The starting design is a nanobody of 114 residues, modeled against a cupin from Planctomycetota. Its three CDR loops and part of its framework lie across a patch of target strands and the loop beside them. Everything here, structures and binding effects alike, is computed rather than measured. Numbering runs sequentially along each chain and follows no antibody scheme.

The target, which may be one domain of a larger protein: MAGVGTKKVFEDDLISVWHMDLEPGEEVGQHTHKRDYVVRIVAGATLEVFGPEGESLGTVDFEAGGAVSFRIDGDQITADRPGYPVVPATHNARNVGTTTFREVLIEFKT

The starting nanobody: QVQLVESGGGLVQAEGSLRLSCLVSGDTISDDNVGWYRQAPGKQREFVARIDEDDNPYYADSVRGRFTISKDNSKKTLYLQMGSLQPEDTAVYYCRLQSYDEYWGQGTQVTVSS

Here is the predicted structure of the unmutated complex.
């Protein structure tokens, strides 16, 4: 099972911080979110999301800037704003766009 | 400082094979993401293969079954064994190391002729 990003870059009692950097065609790997998190999109791209059985759940266009908060709700994840679909907590994502995707993800331990 | 040097590129006929190497100096590779990426003329750089910090390999759909990524931590070297090469694999191949910072090599040219 992969991590929630491509590289964990910080961890203490309160948070984990991850980078997710995906070139075109790159996937993060199937992973499970068990904690609420915030992402800041550093460089945007279109990601295709895959459910736990490898089924496509469609694409999401991420634009650089700002931050998005995600909540774990049972087996699903919801965003704090419209424009992001509800997805399973266990999923994979692949950059299906033409530009590098970069995000910083802060996972909350409490 | 950290430097990545790719080697092993060249001209090869379709269906041929090549083995790329990436020597990392100035750091270790045992706990980092290390991978191969490529850029063809007029196209964006794209993913080929990587090994994550837990030693799990990942491959782009276009190369799965044809390419094999591996590493030798004691030699600080990342490898890409490329088989069944096609003209579409023609590109400059870059080695990448991701630790706290991101490092790229200068690339090695692979040209696959029909």
């Amino acid at each position: 099972m992969a991590g929630v990003g491509t590289k964990k870059v910080f961890e203490d009692d309160l948070i984990s911080v991850w980078h997710m950097d995906l070139e075109p065609g790159e996937e993060v790997g199937q992973h499970t979110h068990k904690r609420d998190y915030v992402v800041r999109i550093v460089a945007g791209a279109t990601l295709e999301v895959f459910g736990p059985e490898g089924e496509s759940l469609g694409t999401v266009d991420f634009e650089a800037g700002g931050a998005v908060s995600f909540r774990i709700d049972g087996d699903q994840i919801t965003a704090d704003r419209p424009g992001y679909p509800v997805v399973p907590a266990t999923h994979n994502a692949r950059n299906v766009g033409t530009t590098t995707f970069r995000e910083v993800l802060i996972e909350f331990k409490t | 400082q950290v430097q990545l040097v790719e080697s092993g590129g060249g001209l090869v006929q379709a269906e041929g094979s090549l083995r790329l190497s990436c020597l990392v100096s100035g750091d270790t590779i045992s706990d980092d993401n290390v991978g191969w990426y490529r850029q063809a003329p007029g196209k964006q750089r794209e993913f080929v293969a990587r090994i994550d910090e837990d030693d799990n390999p990942y491959y782009a759909d276009s190369v799965r079954g044809r390419f094999t990524i591996s590493k030798d931590n004691s030699k600080k070297t990342l490898y890409l064994q490329m088989g069944s090469l096609q003209p579409e694999d023609t590109a400059v191949y870059y080695c990448r190391l991701q630790s706290y910072d991101e490092y790229w090599g200068q690339g090695t040219q692979v040209t696959v002729s029909s």

The target's loop from E23 to G29 meets the nanobody's framework and CDR2. Binder Y37 rests against target E23 and E26 and hydrogen-bonds to E26, while binder F47 makes a backbone hydrogen bond with target P24. Binder R50 and Y58 lie further along the same loop. CDR1 meets the target's strand at T6 and K7, and CDR3 reaches target K7, V9, D21 and R102. Each step mutates the current lead, initially this design, and is compared with it.

The first step is R50N/E53F/E102W. Binder R50, in CDR2, forms a salt bridge with target E26 and hydrogen-bonds to the backbone of E27 and V28. Its CDR2 neighbor E53 only grazes the target around K7. Binder E102, in CDR3, pairs with target R102 but sits near the like-charged E23. The combination is predicted to impair binding greatly. No reliable pose emerges, so there are no new contacts to read. Asparagine lacks arginine's reach and charge, which makes R50N a suspect, but the two new aromatic residues could also contribute.

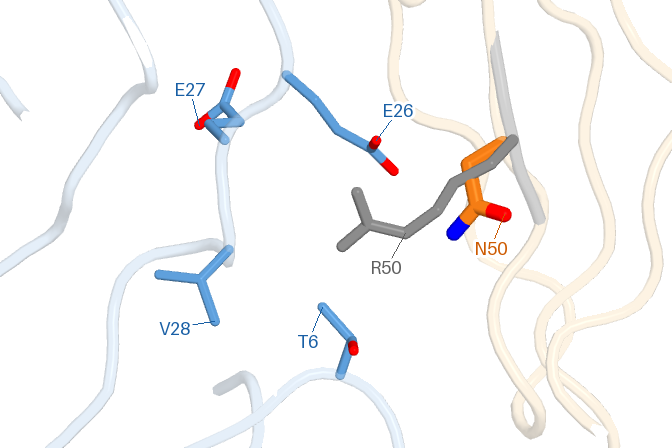
R50N, laid onto the earlier design's pose, with the old side chain in gray, the new one in orange and target T6, E26, E27 and V28 in blue. Here and below, any dashes link polar atoms that lie close in one sampled model; the text counts only contacts that most of the models share.

Next comes D32G/R50N/R96I. In CDR1, binder D32 forms a salt bridge with target K7. R50 holds the loop as before, and R96, in CDR3, brushes target D21 and E26. Against the current lead, this variant loses heavily on predicted affinity, and the model cannot place it with confidence. Removing two arginines opposite an acidic patch plausibly costs attraction, though the glycine's effect cannot be separated out.

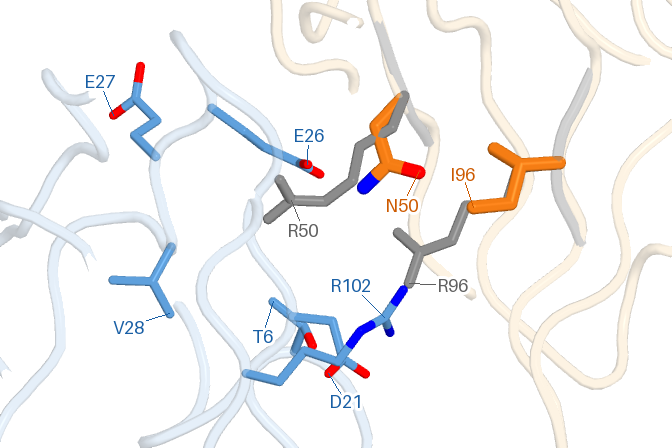
R50N and R96I, laid onto the earlier design's pose, with target D21, E26, E27, V28 and R102.

The following step is N33Y/E102D. Binder N33, in CDR1, hydrogen-bonds to the backbone of target T6, and E102 pairs with target R102. The computed verdict is strongly detrimental, with no dependable pose. Tyrosine may be too large for a position so close to the target's backbone, or the shorter aspartate may fall short of its partner.

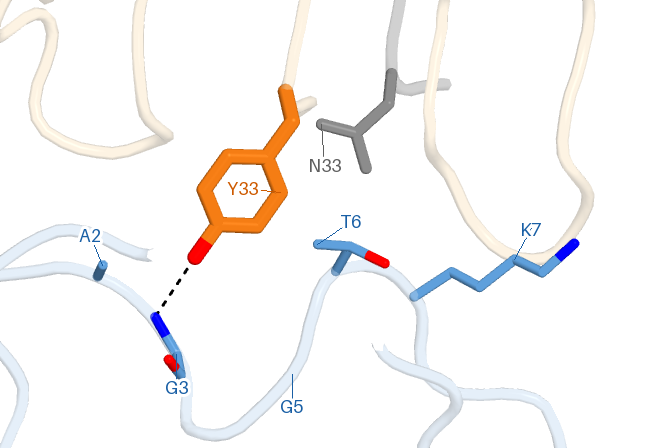
N33Y beside target A2, G3, G5, T6 and K7.

D32G/Y58E changes the CDR1 partner of target K7 and a CDR2 tyrosine that lies against target E27 and G29. In the model, the pair appears to weaken binding severely, and the complex has no well-defined arrangement. A glutamate at 58 would replace a broad ring with a negative charge beside target E27, a likely mismatch, while glycine at 32 offers K7 no side chain.

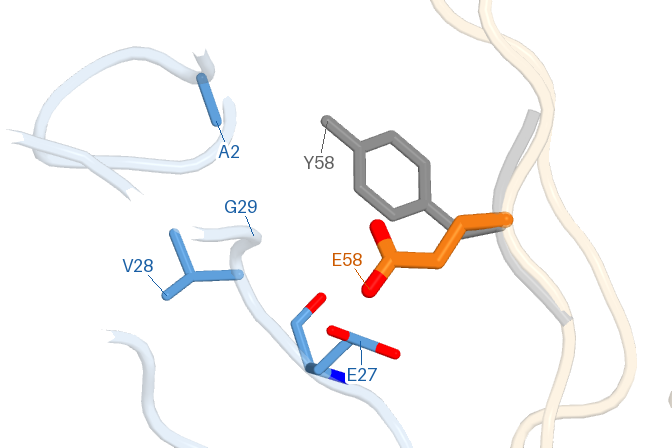
Y58E, laid onto the earlier design's pose, with target A2, E27, V28 and G29.

In E53D/Y58H/S99R, the tyrosine covering target E27 and G29 changes along with two lightly engaged residues, E53 and CDR3's S99, both near target K7. This variant falls far behind the current lead in predicted affinity and yields no trustworthy pose. Histidine may cover the loop less well, and arginine at 99 may repel K7. Either could account for the result.

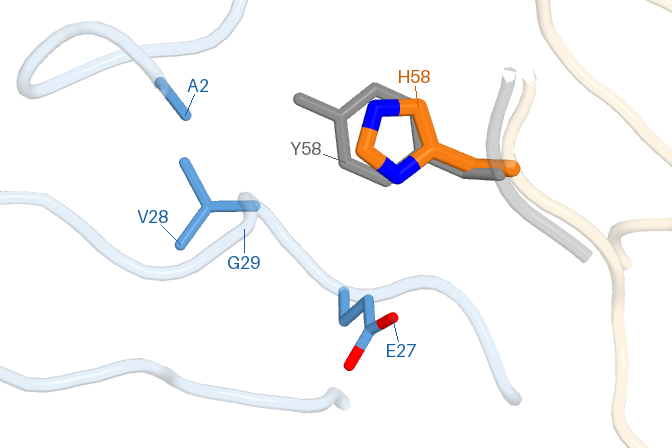
Y58H with target A2, E27, V28 and G29.

R50L changes only the arginine that binds target E26 and the backbone of E27 and V28. The predicted effect is highly detrimental, and again no pose is convincing. Because the mutation stands alone, the loss can be assigned to position 50. Leucine can neither pair with a carboxylate nor donate side-chain hydrogen bonds, and the asparagine tried earlier also lacks the charge and length. This loop seems to need a long, positive hydrogen-bond donor.

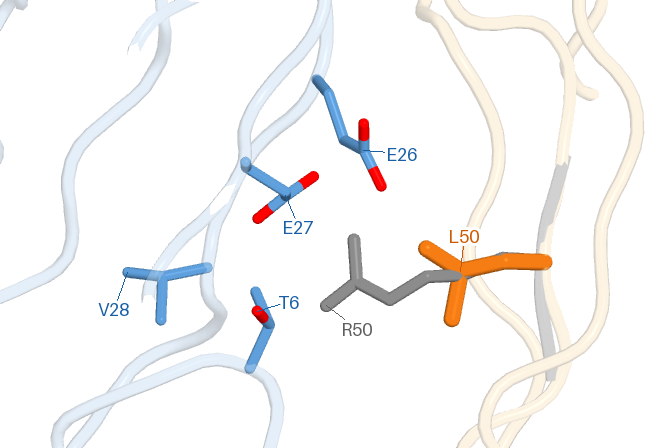
R50L, laid onto the earlier design's pose, with target T6, E26, E27 and V28.

Y100V replaces a CDR3 tyrosine that rests on target V9. As modeled, it appears to enhance binding, and the variant becomes the current lead. Valine makes only glancing contact with target K7, V9 and H19, so new contacts do not explain the gain. Perhaps the bulky ring is harder for CDR3 to accommodate.

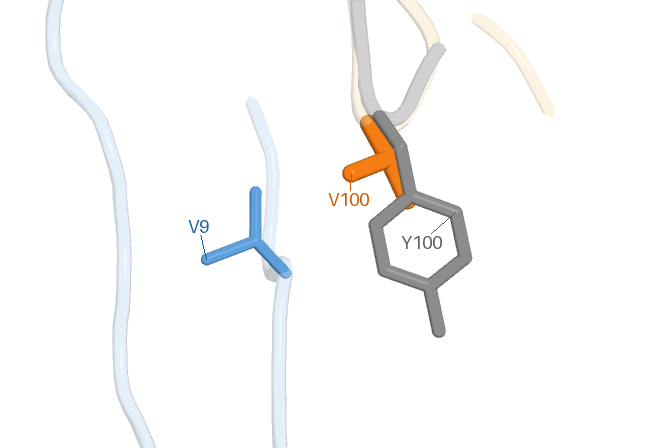
Y100V beside target V9.

The next step is S30E/N33T/V100F. In CDR1, S30 has no lasting target contact and N33 bonds to the backbone of target T6, while V100 lightly touches the area around target V9. The variant loses to the current lead on predicted affinity. E30 still has no steady partner, T33 keeps the backbone bond, and F100 merely skims V9 and H19. Elsewhere, binder Q44 gains contact with target P24, and Y58 trades target E27 for A2. Binder D32 loses its salt bridge to K7, and binder D61 comes close to the like-charged E27. These shifts may explain the decline, but none can be traced to one mutation.

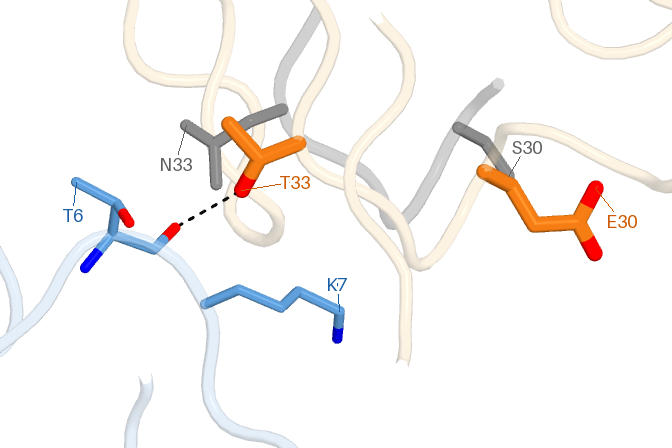
N33T and S30E with target T6 and K7.

R96K/S99G alters two CDR3 residues. In the current lead, binder R96 lies close to target R102, positive against positive, and S99 grazes target K7. The computed verdict is beneficial, and both mutations are carried forward. K96 lightly touches target E23 and E26, and G99 stays at the edge of K7. Binder W104 now rests on target E23, although Q98 loses its packing on K7 and its hydrogen bond to D21. Relief of the repulsion is a plausible cause, but the glycine may share the credit.

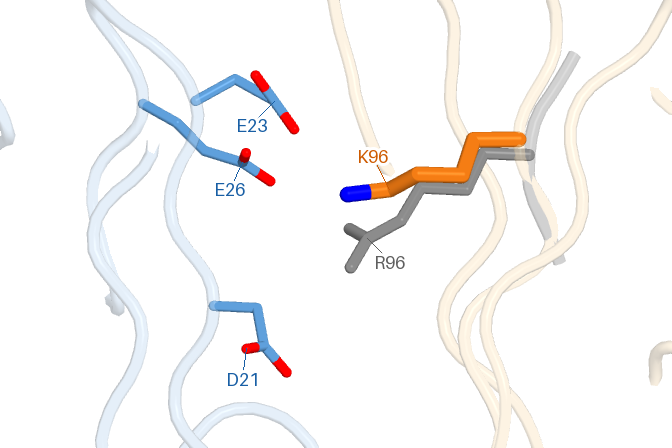
R96K among target D21, E23 and E26.

K96R restores arginine in place of the lysine that brushes target E23 and E26, keeping G99. It appears to impair binding in the model, so lysine stays. Arginine forms a salt bridge with target E26, and Q98 regains its bond to D21, but the proximity to target R102 returns and W104 leaves E23. This isolates a preference for lysine, probably because it fits among the acids without crowding the target's arginine. An extra salt bridge need not make a better interface.

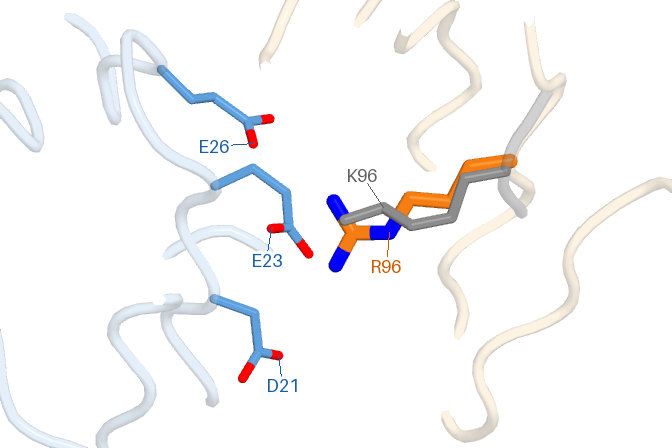
K96R with target D21, E23 and E26.

Q98L replaces a CDR3 glutamine that now only just reaches target K7 and D21. Against the current lead, it loses on predicted affinity. Leucine settles against D21, where it may shield the carboxylate from water without offering a hydrogen bond in return.

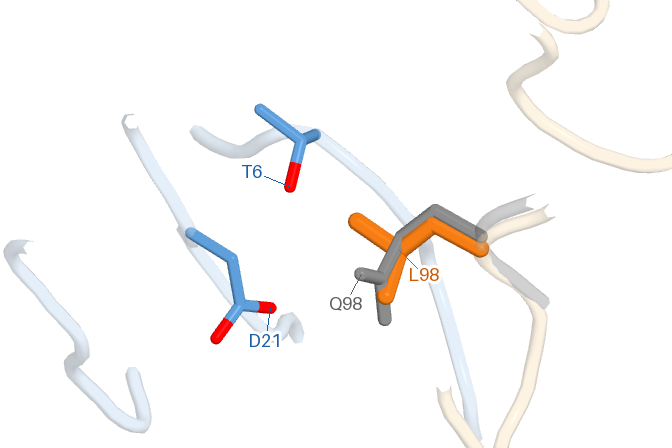
Q98L beside target T6 and D21.

Q98R/G99E/V100I changes three consecutive CDR3 residues, all in light contact with the target around K7, V9 and D21. The computed verdict is strongly detrimental, and no credible pose is found. Two new charges and added bulk might disturb the loop's shape, but there are no contacts to test that idea.

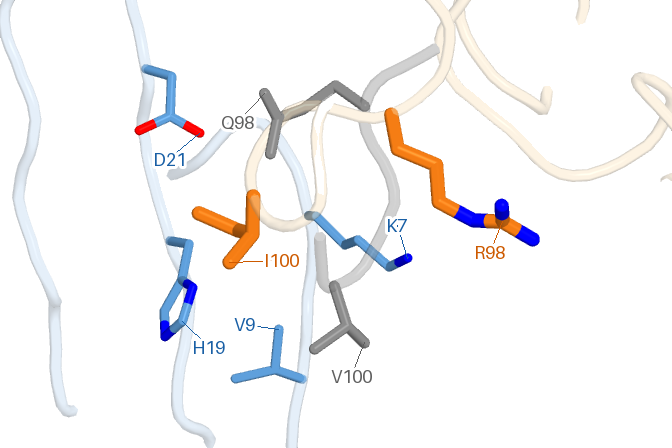
Q98R and V100I with target K7, V9, H19 and D21.

The next step is D31F/R50K/K96R. The backbone of binder D31, in CDR1, hydrogen-bonds to target K7. R50 grips E26, E27 and V28, and K96 skims E23 and E26. Together the mutations are predicted to impair binding greatly, and the pose shifts. K50 keeps E26 and E27 but releases V28, R96 pairs with D21 and E26, and F31 finds no steady partner. Binder D54 and Q98 pick up target M1 and T6, while D32, N33 and E102 lose their bonds to target K7, T6 and R102. CDR1's loosened hold may matter, and K96R is already unfavorable alone, so this step cannot show whether lysine would suffice at 50.

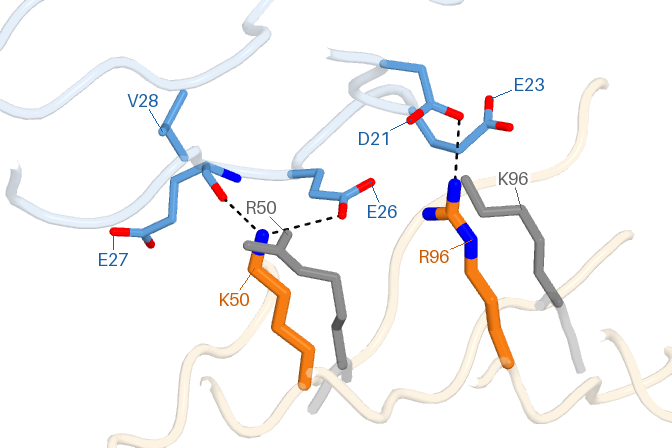
R50K and K96R with target D21, E23, E26, E27 and V28.

D32N/G99S/E102I changes the aspartate paired with target K7, the glycine beside that lysine, and the glutamate that binds target R102 while lying near E23. This variant wins on predicted affinity and becomes the current lead. N32 holds K7 through a hydrogen bond, S99 grazes K7 and V9, and I102 lies against target D21. Binder K96 gains a salt bridge with D21, E53 bonds to the backbone of target K8, and Q44 contacts P24. Removing negative charge near E23 and D21 may outweigh the two salt bridges given up, though the credit belongs to the set.

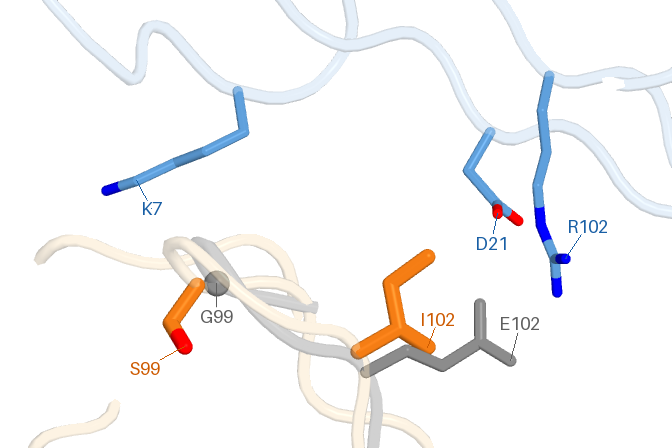
E102I and G99S with target K7, D21 and R102.

V100M lengthens the CDR3 side chain that lightly touches target K7, V9 and H19. The computed verdict is essentially neutral, and valine stays. Methionine packs against V9, as the original tyrosine does, so closer contact there seems to bring no net benefit.

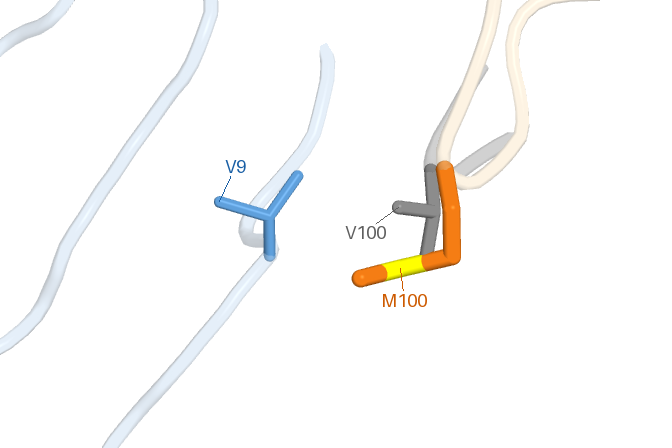
V100M beside target V9.

D31E/E53D exchanges one acid for another at two positions. Binder D31 bonds to target K7 through its backbone, and E53 now lies against K7, forms a salt bridge with it and bonds to the backbone of K8. The pair appears to leave predicted binding about the same, so the current lead is kept. E31 only brushes K7 and D53 has no steady contact, while Q44 and Q98 lose their packing on target P24 and K7. The contacts do not explain the tie, though it suggests that these particular ones are dispensable.

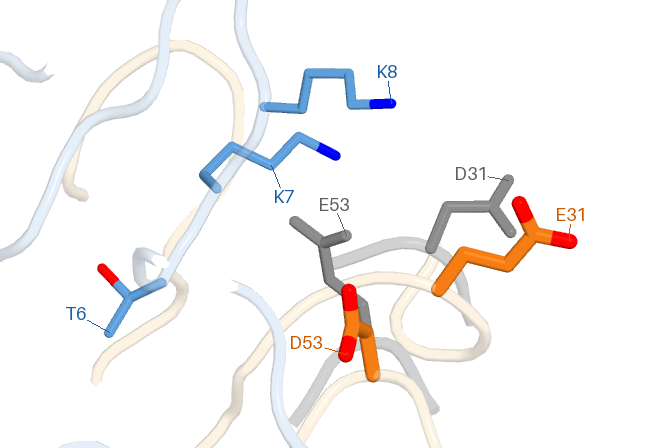
E53D and D31E with target T6, K7 and K8.

The best design overall is D32N/R96K/Y100V/E102I, with position 99 back at its original serine. It has a confidently modeled interface and is predicted to bind far better than the starting design.

Its sequence: QVQLVESGGGLVQAEGSLRLSCLVSGDTISDNNVGWYRQAPGKQREFVARIDEDDNPYYADSVRGRFTISKDNSKKTLYLQMGSLQPEDTAVYYCKLQSVDIYWGQGTQVTVSS

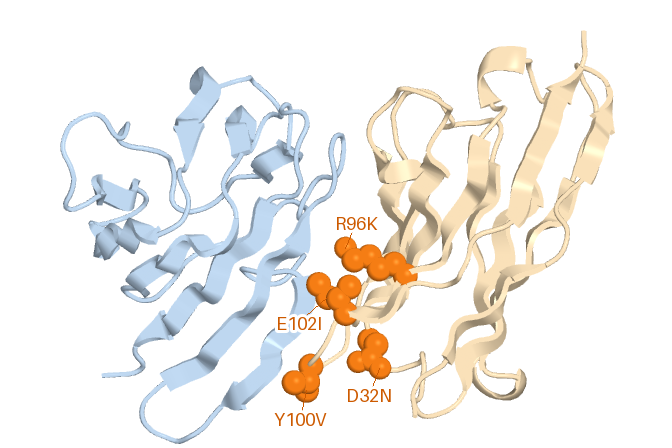
The whole final complex, with the target in pale blue, the binder in pale orange and the side chains that differ from the start as orange spheres.

The predictions favor a binder that holds the target's E23 to G29 loop with a long, positive side chain at position 50, where arginine reaches both E26 and the backbone beyond it. Binder Y37, F47 and Y58 supply aromatic packing around that loop. The first two are never mutated, and Y58 changes only in combinations, so the case for keeping them is less direct. At target T6 and K7, the favored CDR1 offers small polar side chains at 32 and 33, and position 32 need not be charged.

In CDR3, the predictions favor lysine at 96 near target D21, glutamine over leucine at 98, and valine or methionine over tyrosine at 100. Isoleucine at 102 works as part of a set that removes an acid from beside target E23. The choices to avoid are a short or nonpolar residue at 50, arginine at 96 beside target R102 and, more tentatively, bulk at 33 or negative charge at 58. On a surface where acids and bases lie so close together, each charged side chain should be judged by all its neighbors, including those it would repel.